# Substitutions in a nanobody against a bdelloid glutaredoxin domain-containing protein

Target, a glutaredoxin domain-containing protein from Bdelloidea (possibly a single domain): MSGSTKNFVNNKVSARRIMVFGKSKDPDSHQVKQILEQYLLPKDSYEWIDIETRQDCKQMENYFRTLCFTDRRQTPYIFIDQLYFGSLFELNLSHKDGSLKNVLLK

Starting nanobody: DVQLVESGGGLVQAGGSLRLSCAASGFTFSDYIMYWGRQAPGKGREWVSGITRSGDFAAYASSVKGRFTISRDNAKNTLYLQMNNLKPEDTALYYCVKNKYRGGALGYSLPGYAYWGQGTQVTVSS

A model of the two together, with the target as the first chain:
């Protein structure tokens, strides 16, 4: 795992309260983006990064796996408050429950 | 002293059915999104299903959609998983999972963000 890839991820996760790494051709990433857009999040608290065409995409995904205790290789990877929150499954469930706004708009 | 006690696992032939139960105590069950997770031998943990606090919406992993049904009975503090048309790849230890935080701010990166039960073994023979 490249040290520059690790540093890039860590810096992004630290700089934004809500940090999402997705792929533009991934339907799950698209759905997560659409869900998050409904909350009108402050620009300085939310960032979306497309990793699909990055040269270090594979290394980046390998690093994401070390940050959670599962070997999932699924975009999107959602980080909130520097912790891995989940992907579409967790986000949509909280969204449908009505509890996601409390997580996002603290 | 959150407790999650899973039951209903066992050995079943492919195509068969099982119903898992999770008895919950030590917290106000109806205030939490609840989940089933599983861990196959030599694999990491994965989500199977989750259900909203009211039970009006459920989500499923693609591998189980159409075969598994999650439900909850808030009056009995019990979570259920009906598993139909079981396949050998469903063989795993199945866990009842509670979010640490009310409403469902679930994090995978640290163990303290979710409570996992002891699990119930499901073994599907070919």

The site spans the target's helical stretch from L88 to V103, the strand around Y84 and F85, and the loop from C68 to R72. Initially, the nanobody's CDR1 and CDR2 cover target F89, L93, K96 and D97, CDR3 reaches target L83, Y84, S94 and S99, and the framework hydrogen-bonds to target T70 and E90. Numbering is sequential along each chain and follows no antibody scheme.

All structures and binding outcomes here are computer predictions, not measurements. Each step alters the nanobody and is compared with the baseline, the best design up to that point.

## The target's helical face and strand

Step 1 combines Y35L, A59M, A105P and G107Y, and is computed to be favorable. In CDR3, Y107 packs against target L83 and F85 and hydrogen-bonds to the target's I80 backbone, where glycine made little contact. P105 only grazes target F85. In CDR2, M59 extends from target F89 to N92 and L93, while the nanobody's L35 and F57 give up L93. Added hydrophobic coverage may explain the gain, though no substitution is isolated. All four enter the baseline.

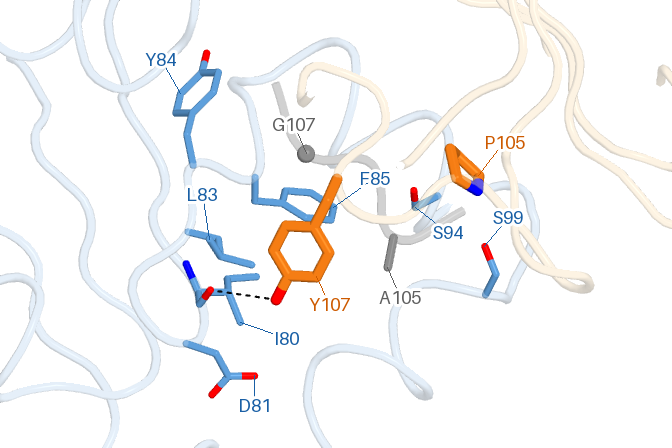
G107Y and A105P near target I80, L83 and F85, with old side chains gray, new ones orange and target residues blue. In every panel, a dashed line is a polar contact in that particular model; the text follows the consensus of the predictions, so the two can differ.

Step 2, L106I with L110A, is also computed to be favorable. L106 merely brushed target F85, whereas I106 packs on target E90 and hydrogen-bonds through its backbone to target S94. A110 relinquishes the leucine's packing on target F69, L83 and Y84, but the nanobody's P105 settles on target F85 and its Y108 on target T70. CDR3 appears to reseat itself, and both substitutions are retained.

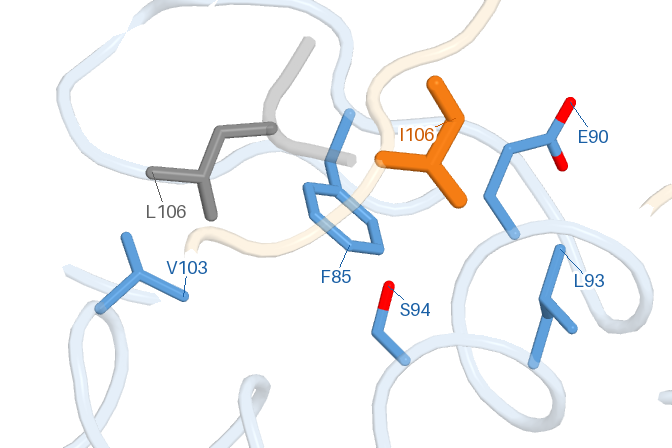
L106I beside target F85, E90 and S94.

Step 3 introduces I33F and Y107Q, a pair computed to be strongly unfavorable. F33 in CDR1 keeps the isoleucine's contacts with target L93 and D97, and Q107 lies against target Y84 and F85. However, the I106 backbone bond to target S94 disappears, as does Y108's packing on target T70. Either the added bulk or the lost aromatic ring could unsettle CDR3.

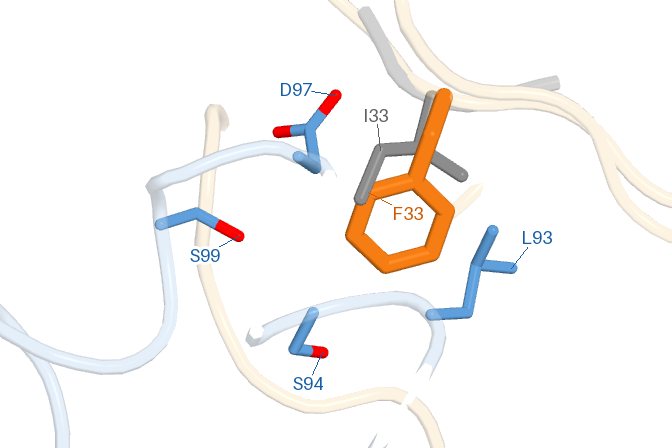
I33F beside target L93 and D97.

## Around target D97 and F89

In step 4, R53Y and G104Q are computed to be unfavorable. Y53 preserves a backbone hydrogen bond to target D97 but cannot form the arginine's salt bridge. Q104 loses the glycine's backbone bond to target S99, and framework W47 loses its bond to target E90. The missing charge pair is a plausible cause.

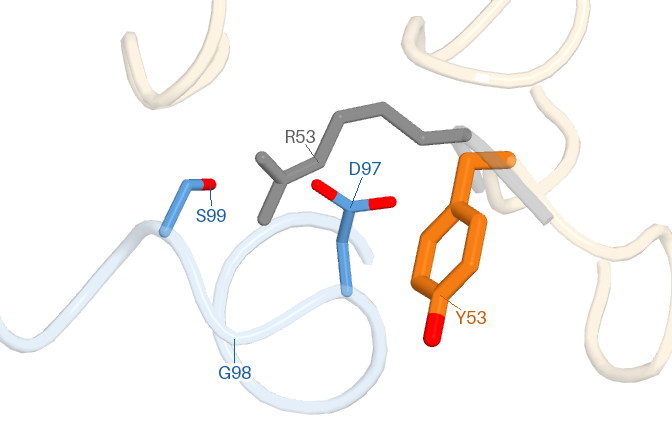
R53Y near target D97 and S99.

Step 5 pairs L35I with F57K, and the result is computed to be highly unfavorable. The branched I35 only skims target F89, on which leucine packed. K57 loses target N92 and remains against target K96, placing like charges together. Farther away, the nanobody's Y108 loses backbone pairing with target F85, so the disturbance seems to reach CDR3.

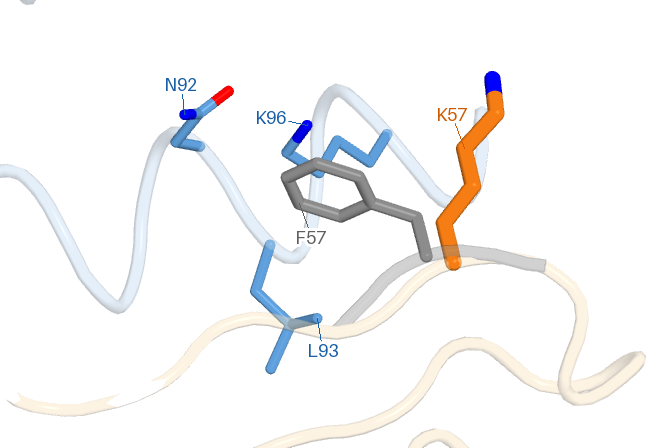
F57K beside target N92 and K96.

L35A and Y107H, in step 6, are computed to be unfavorable. Alanine is apparently too short to reach target F89, and W47 stops packing on target E90. Because H107 still rests on target F85, the clearer loss is at position 35, although the histidine may contribute.

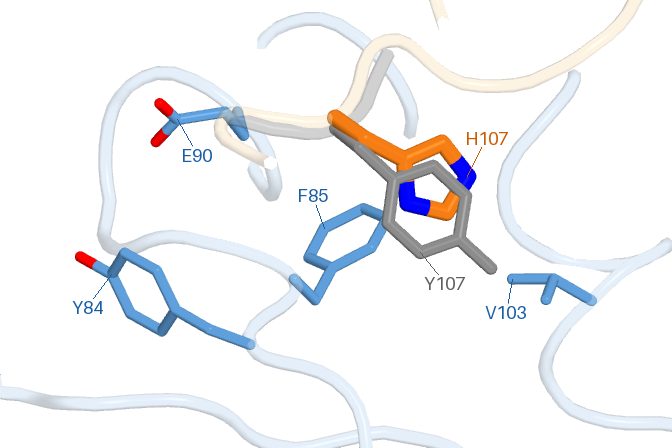
Y107H near target Y84 and F85.

Step 7, M59A with Y107L, is likewise computed to be unfavorable. A59 keeps target F89 and L93 but falls short of N92. L107 still meets target F85, yet CDR3 loses its backbone bonds to target S94 and S99. Keeping a contact at position 107 evidently does not guarantee that the neighboring loop stays in place.

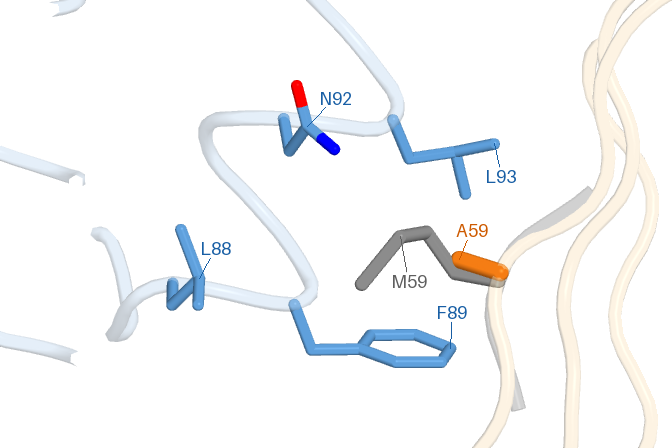
M59A beside target F89, N92 and L93.

## The target's C68–R72 loop

Step 8 makes Y108D and Y113I, which together are computed to be favorable. Like the tyrosine, D108 hydrogen-bonds to target T70 and pairs with the target's F85 backbone. It adds a salt bridge to target R72 and bonds to the backbone of target F69 and T70, apparently outweighing the nearby negative charge of target E90. Framework R45 and W47 also gain contacts with this loop. Position 113 goes from marginal contact with target L83 to nothing persistent, making D108 the likelier contributor. Both substitutions join the baseline.

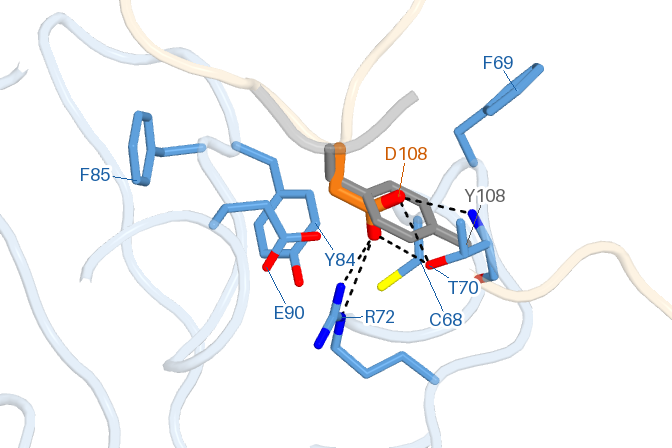
Y108D among target F69, T70, R72, F85 and E90.

For step 9, R53S and S109Y are computed to be strongly unfavorable. S53 hydrogen-bonds to target D97, but the salt bridge and packing are gone. Y109 packs on target T70, which serine did not, while W47 leaves that residue and D108 loses its backbone pairing with target F69. The tyrosine may crowd the loop, compounding the loss of charge.

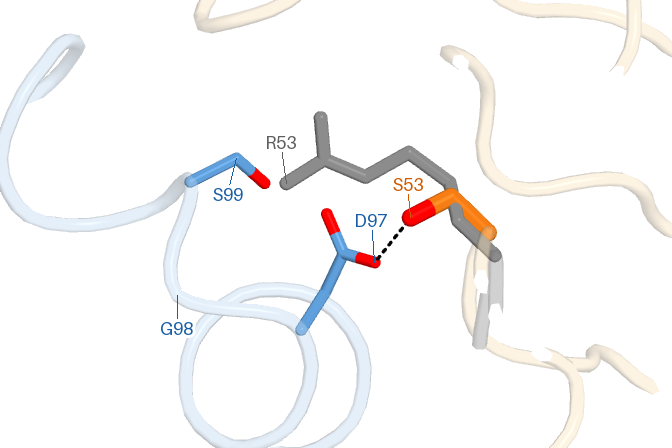
R53S beside target D97.

Step 10, T52R with D108F, is computed to be severely unfavorable. No reliable binding geometry emerges, so only the former contacts can guide interpretation. T52 sat against target K96 and D97, where arginine would add bulk and a positive charge beside the lysine. Phenylalanine at 108 could supply neither the salt bridge to target R72 nor a side-chain hydrogen bond to T70.

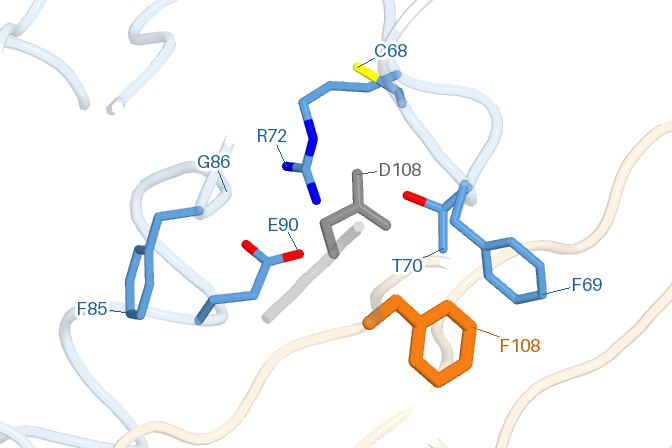
D108F near target T70, R72 and E90, with the variant laid onto the baseline pose.

## CDR contacts across the site

Step 11 applies G50L, G103S, I106Q and Y107F, a set computed to be highly unfavorable. The complex is too uncertain to assign new contacts. G50 lay at the margin of target F89 and L93, and G103 near target S99 and N102, so larger residues may not fit. The other substitutions alter CDR3 where it met target E90, S94 and F85.

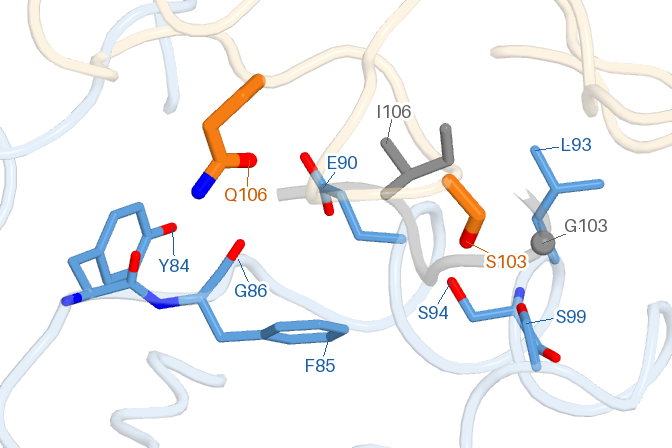
G103S and I106Q near target E90, S94 and S99, superposed on the baseline pose.

In step 12, I33S, I51L, F57D and P105E are computed to be strongly unfavorable, again without a dependable placement of the nanobody. I33 packed on target L93 and D97, F57 on target K96, and P105 on target F85 and V103, while I51 was peripheral. Making these hydrophobic side chains polar or charged probably removes useful packing.

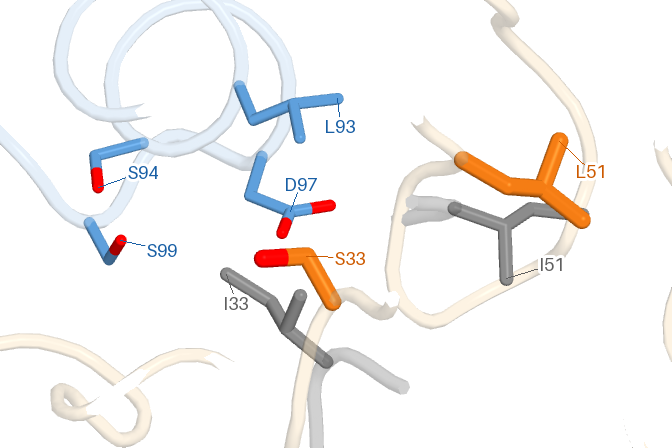
I33S and I51L near target L93 and D97.

Step 13 combines M59A and D108L and is computed to be very unfavorable. A59 retains only target F89. L108 touches target T70 and R72 but makes none of the aspartate's polar bonds, and framework R45, W47 and W116 each lose a contact with the target loop. This suggests that position 108 helps hold the framework against that loop.

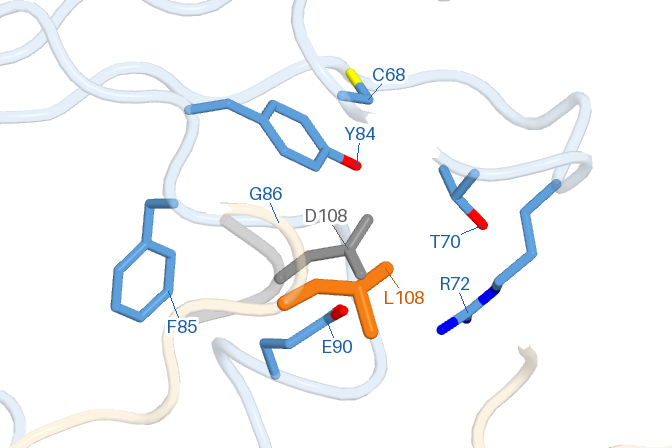
D108L among target T70, R72 and F85.

R53G with Y107N, step 14, is computed to be strongly unfavorable. G53 keeps only its backbone bond to target D97. N107 trades packing on target F85 for packing on Y84 and hydrogen bonds to the strand's backbone, while P105 leaves target V103 and I106 loses its bond to target S94. The new polar contacts do not appear to offset these losses.

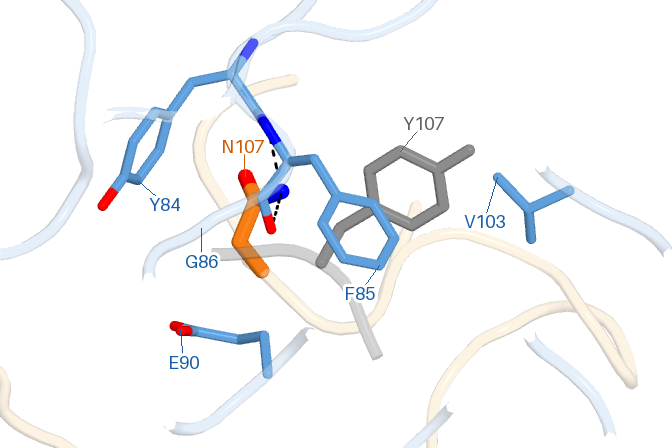
Y107N beside target Y84 and F85.

Step 15 introduces G50D and P105R, computed to be severely unfavorable. The nanobody's position is unresolved. Both substitutions put charge near hydrophobic surface, position 50 by target F89 and L93 and position 105 by target F85 and V103, where burying it would probably be costly.

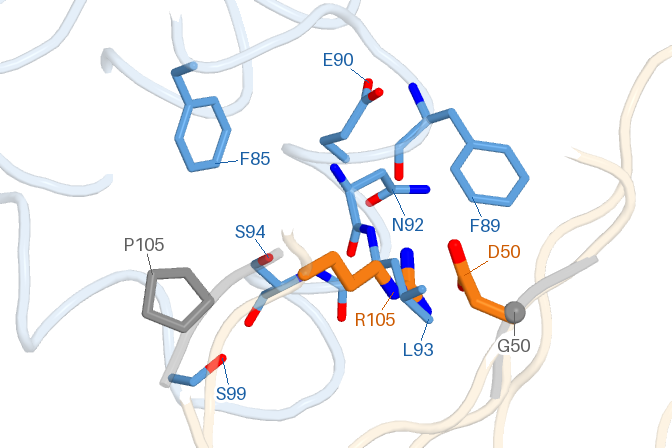
P105R and G50D near target F85, F89 and L93, overlaid on the baseline pose.

The step 16 set, I33P, L35Y, M59A and D108L, is computed to be highly unfavorable and yields no trustworthy complex. It restores the starting residues at 35 and 59, beside target F89, and removes the charge facing target R72. Proline may also distort CDR1 where I33 met target L93 and D97. These effects cannot be separated.

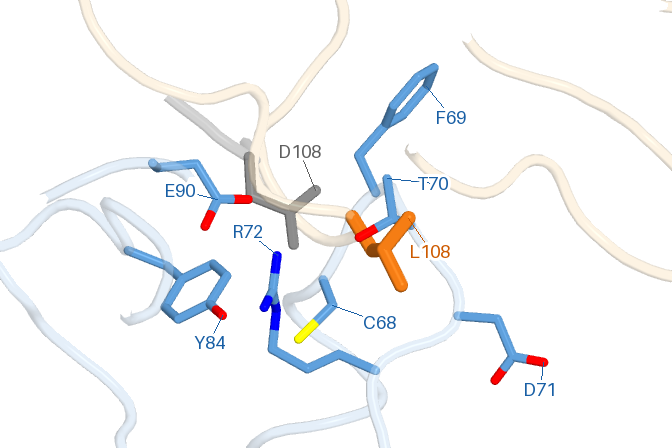
D108L near target F69, T70 and R72, placed on the baseline pose.

In step 17, G50Y, D108L, S109L and A110W are computed to be strongly unfavorable. No arrangement is predicted with confidence. Besides removing the D108 polar network, they enlarge small residues next to target F89, Y84 and F69, so crowding is a possible contributor.

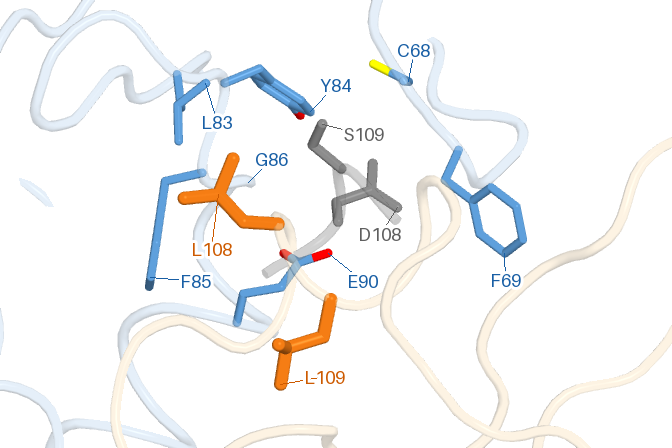
D108L and S109L near target F69, Y84 and F85, superposed on the baseline pose.

Step 18, comprising R53S, F57P, I106V and Y107F, is computed to be very unfavorable, and its contacts cannot be determined. CDR2 gives up the arginine that paired with target D97 and the ring that lay on target K96. The CDR3 changes, beside target E90 and F85, are chemically milder, but their share is unknown.

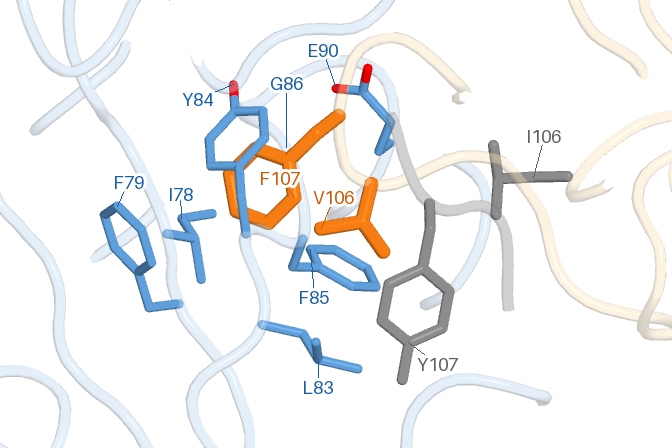
I106V and Y107F near target F85 and E90, laid onto the baseline pose.

## What the target favors

The best design is that of step 8, carrying Y35L, A59M, A105P, L106I, G107Y, Y108D, L110A and Y113I. Its modelled interface is confident, and it is predicted to bind far better than the starting nanobody.

Final nanobody: DVQLVESGGGLVQAGGSLRLSCAASGFTFSDYIMLWGRQAPGKGREWVSGITRSGDFAMYASSVKGRFTISRDNAKNTLYLQMNNLKPEDTALYYCVKNKYRGGPIYDSAPGIAYWGQGTQVTVSS

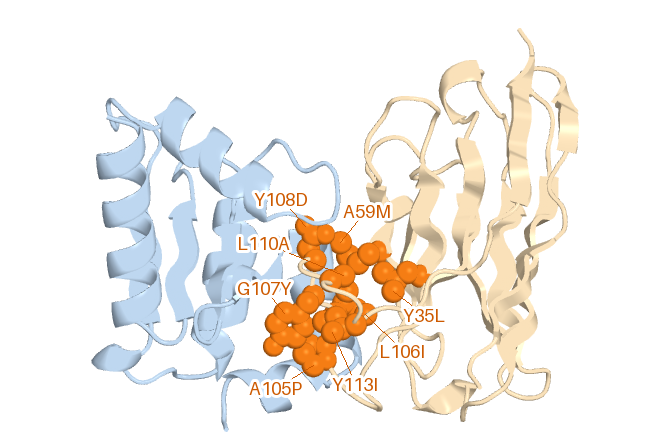
The final complex, with the target pale blue, the nanobody pale orange and side chains that differ from the start as orange spheres.

The predictions favor complementary charges on either side of a hydrophobic center. Nanobody R53 pairs with target D97, while D108 pairs with target R72 and hydrogen-bonds to the adjoining loop, supported by framework R45, W47 and W116. Between them, nanobody I33, L35 and M59 supply nonpolar side chains for target F89 and L93, and F57 lays a ring against target K96. In CDR3, P105 and Y107 cover target F85, and I106 sits by target E90 and S94.

Because every step changes several residues, individual preferences remain inferences. The predictions argue against removing the charge at nanobody position 53, placing a purely hydrophobic residue at 108, shortening L35 or M59, replacing Y107, enlarging G50 or S109, and introducing charge at 57 or 105.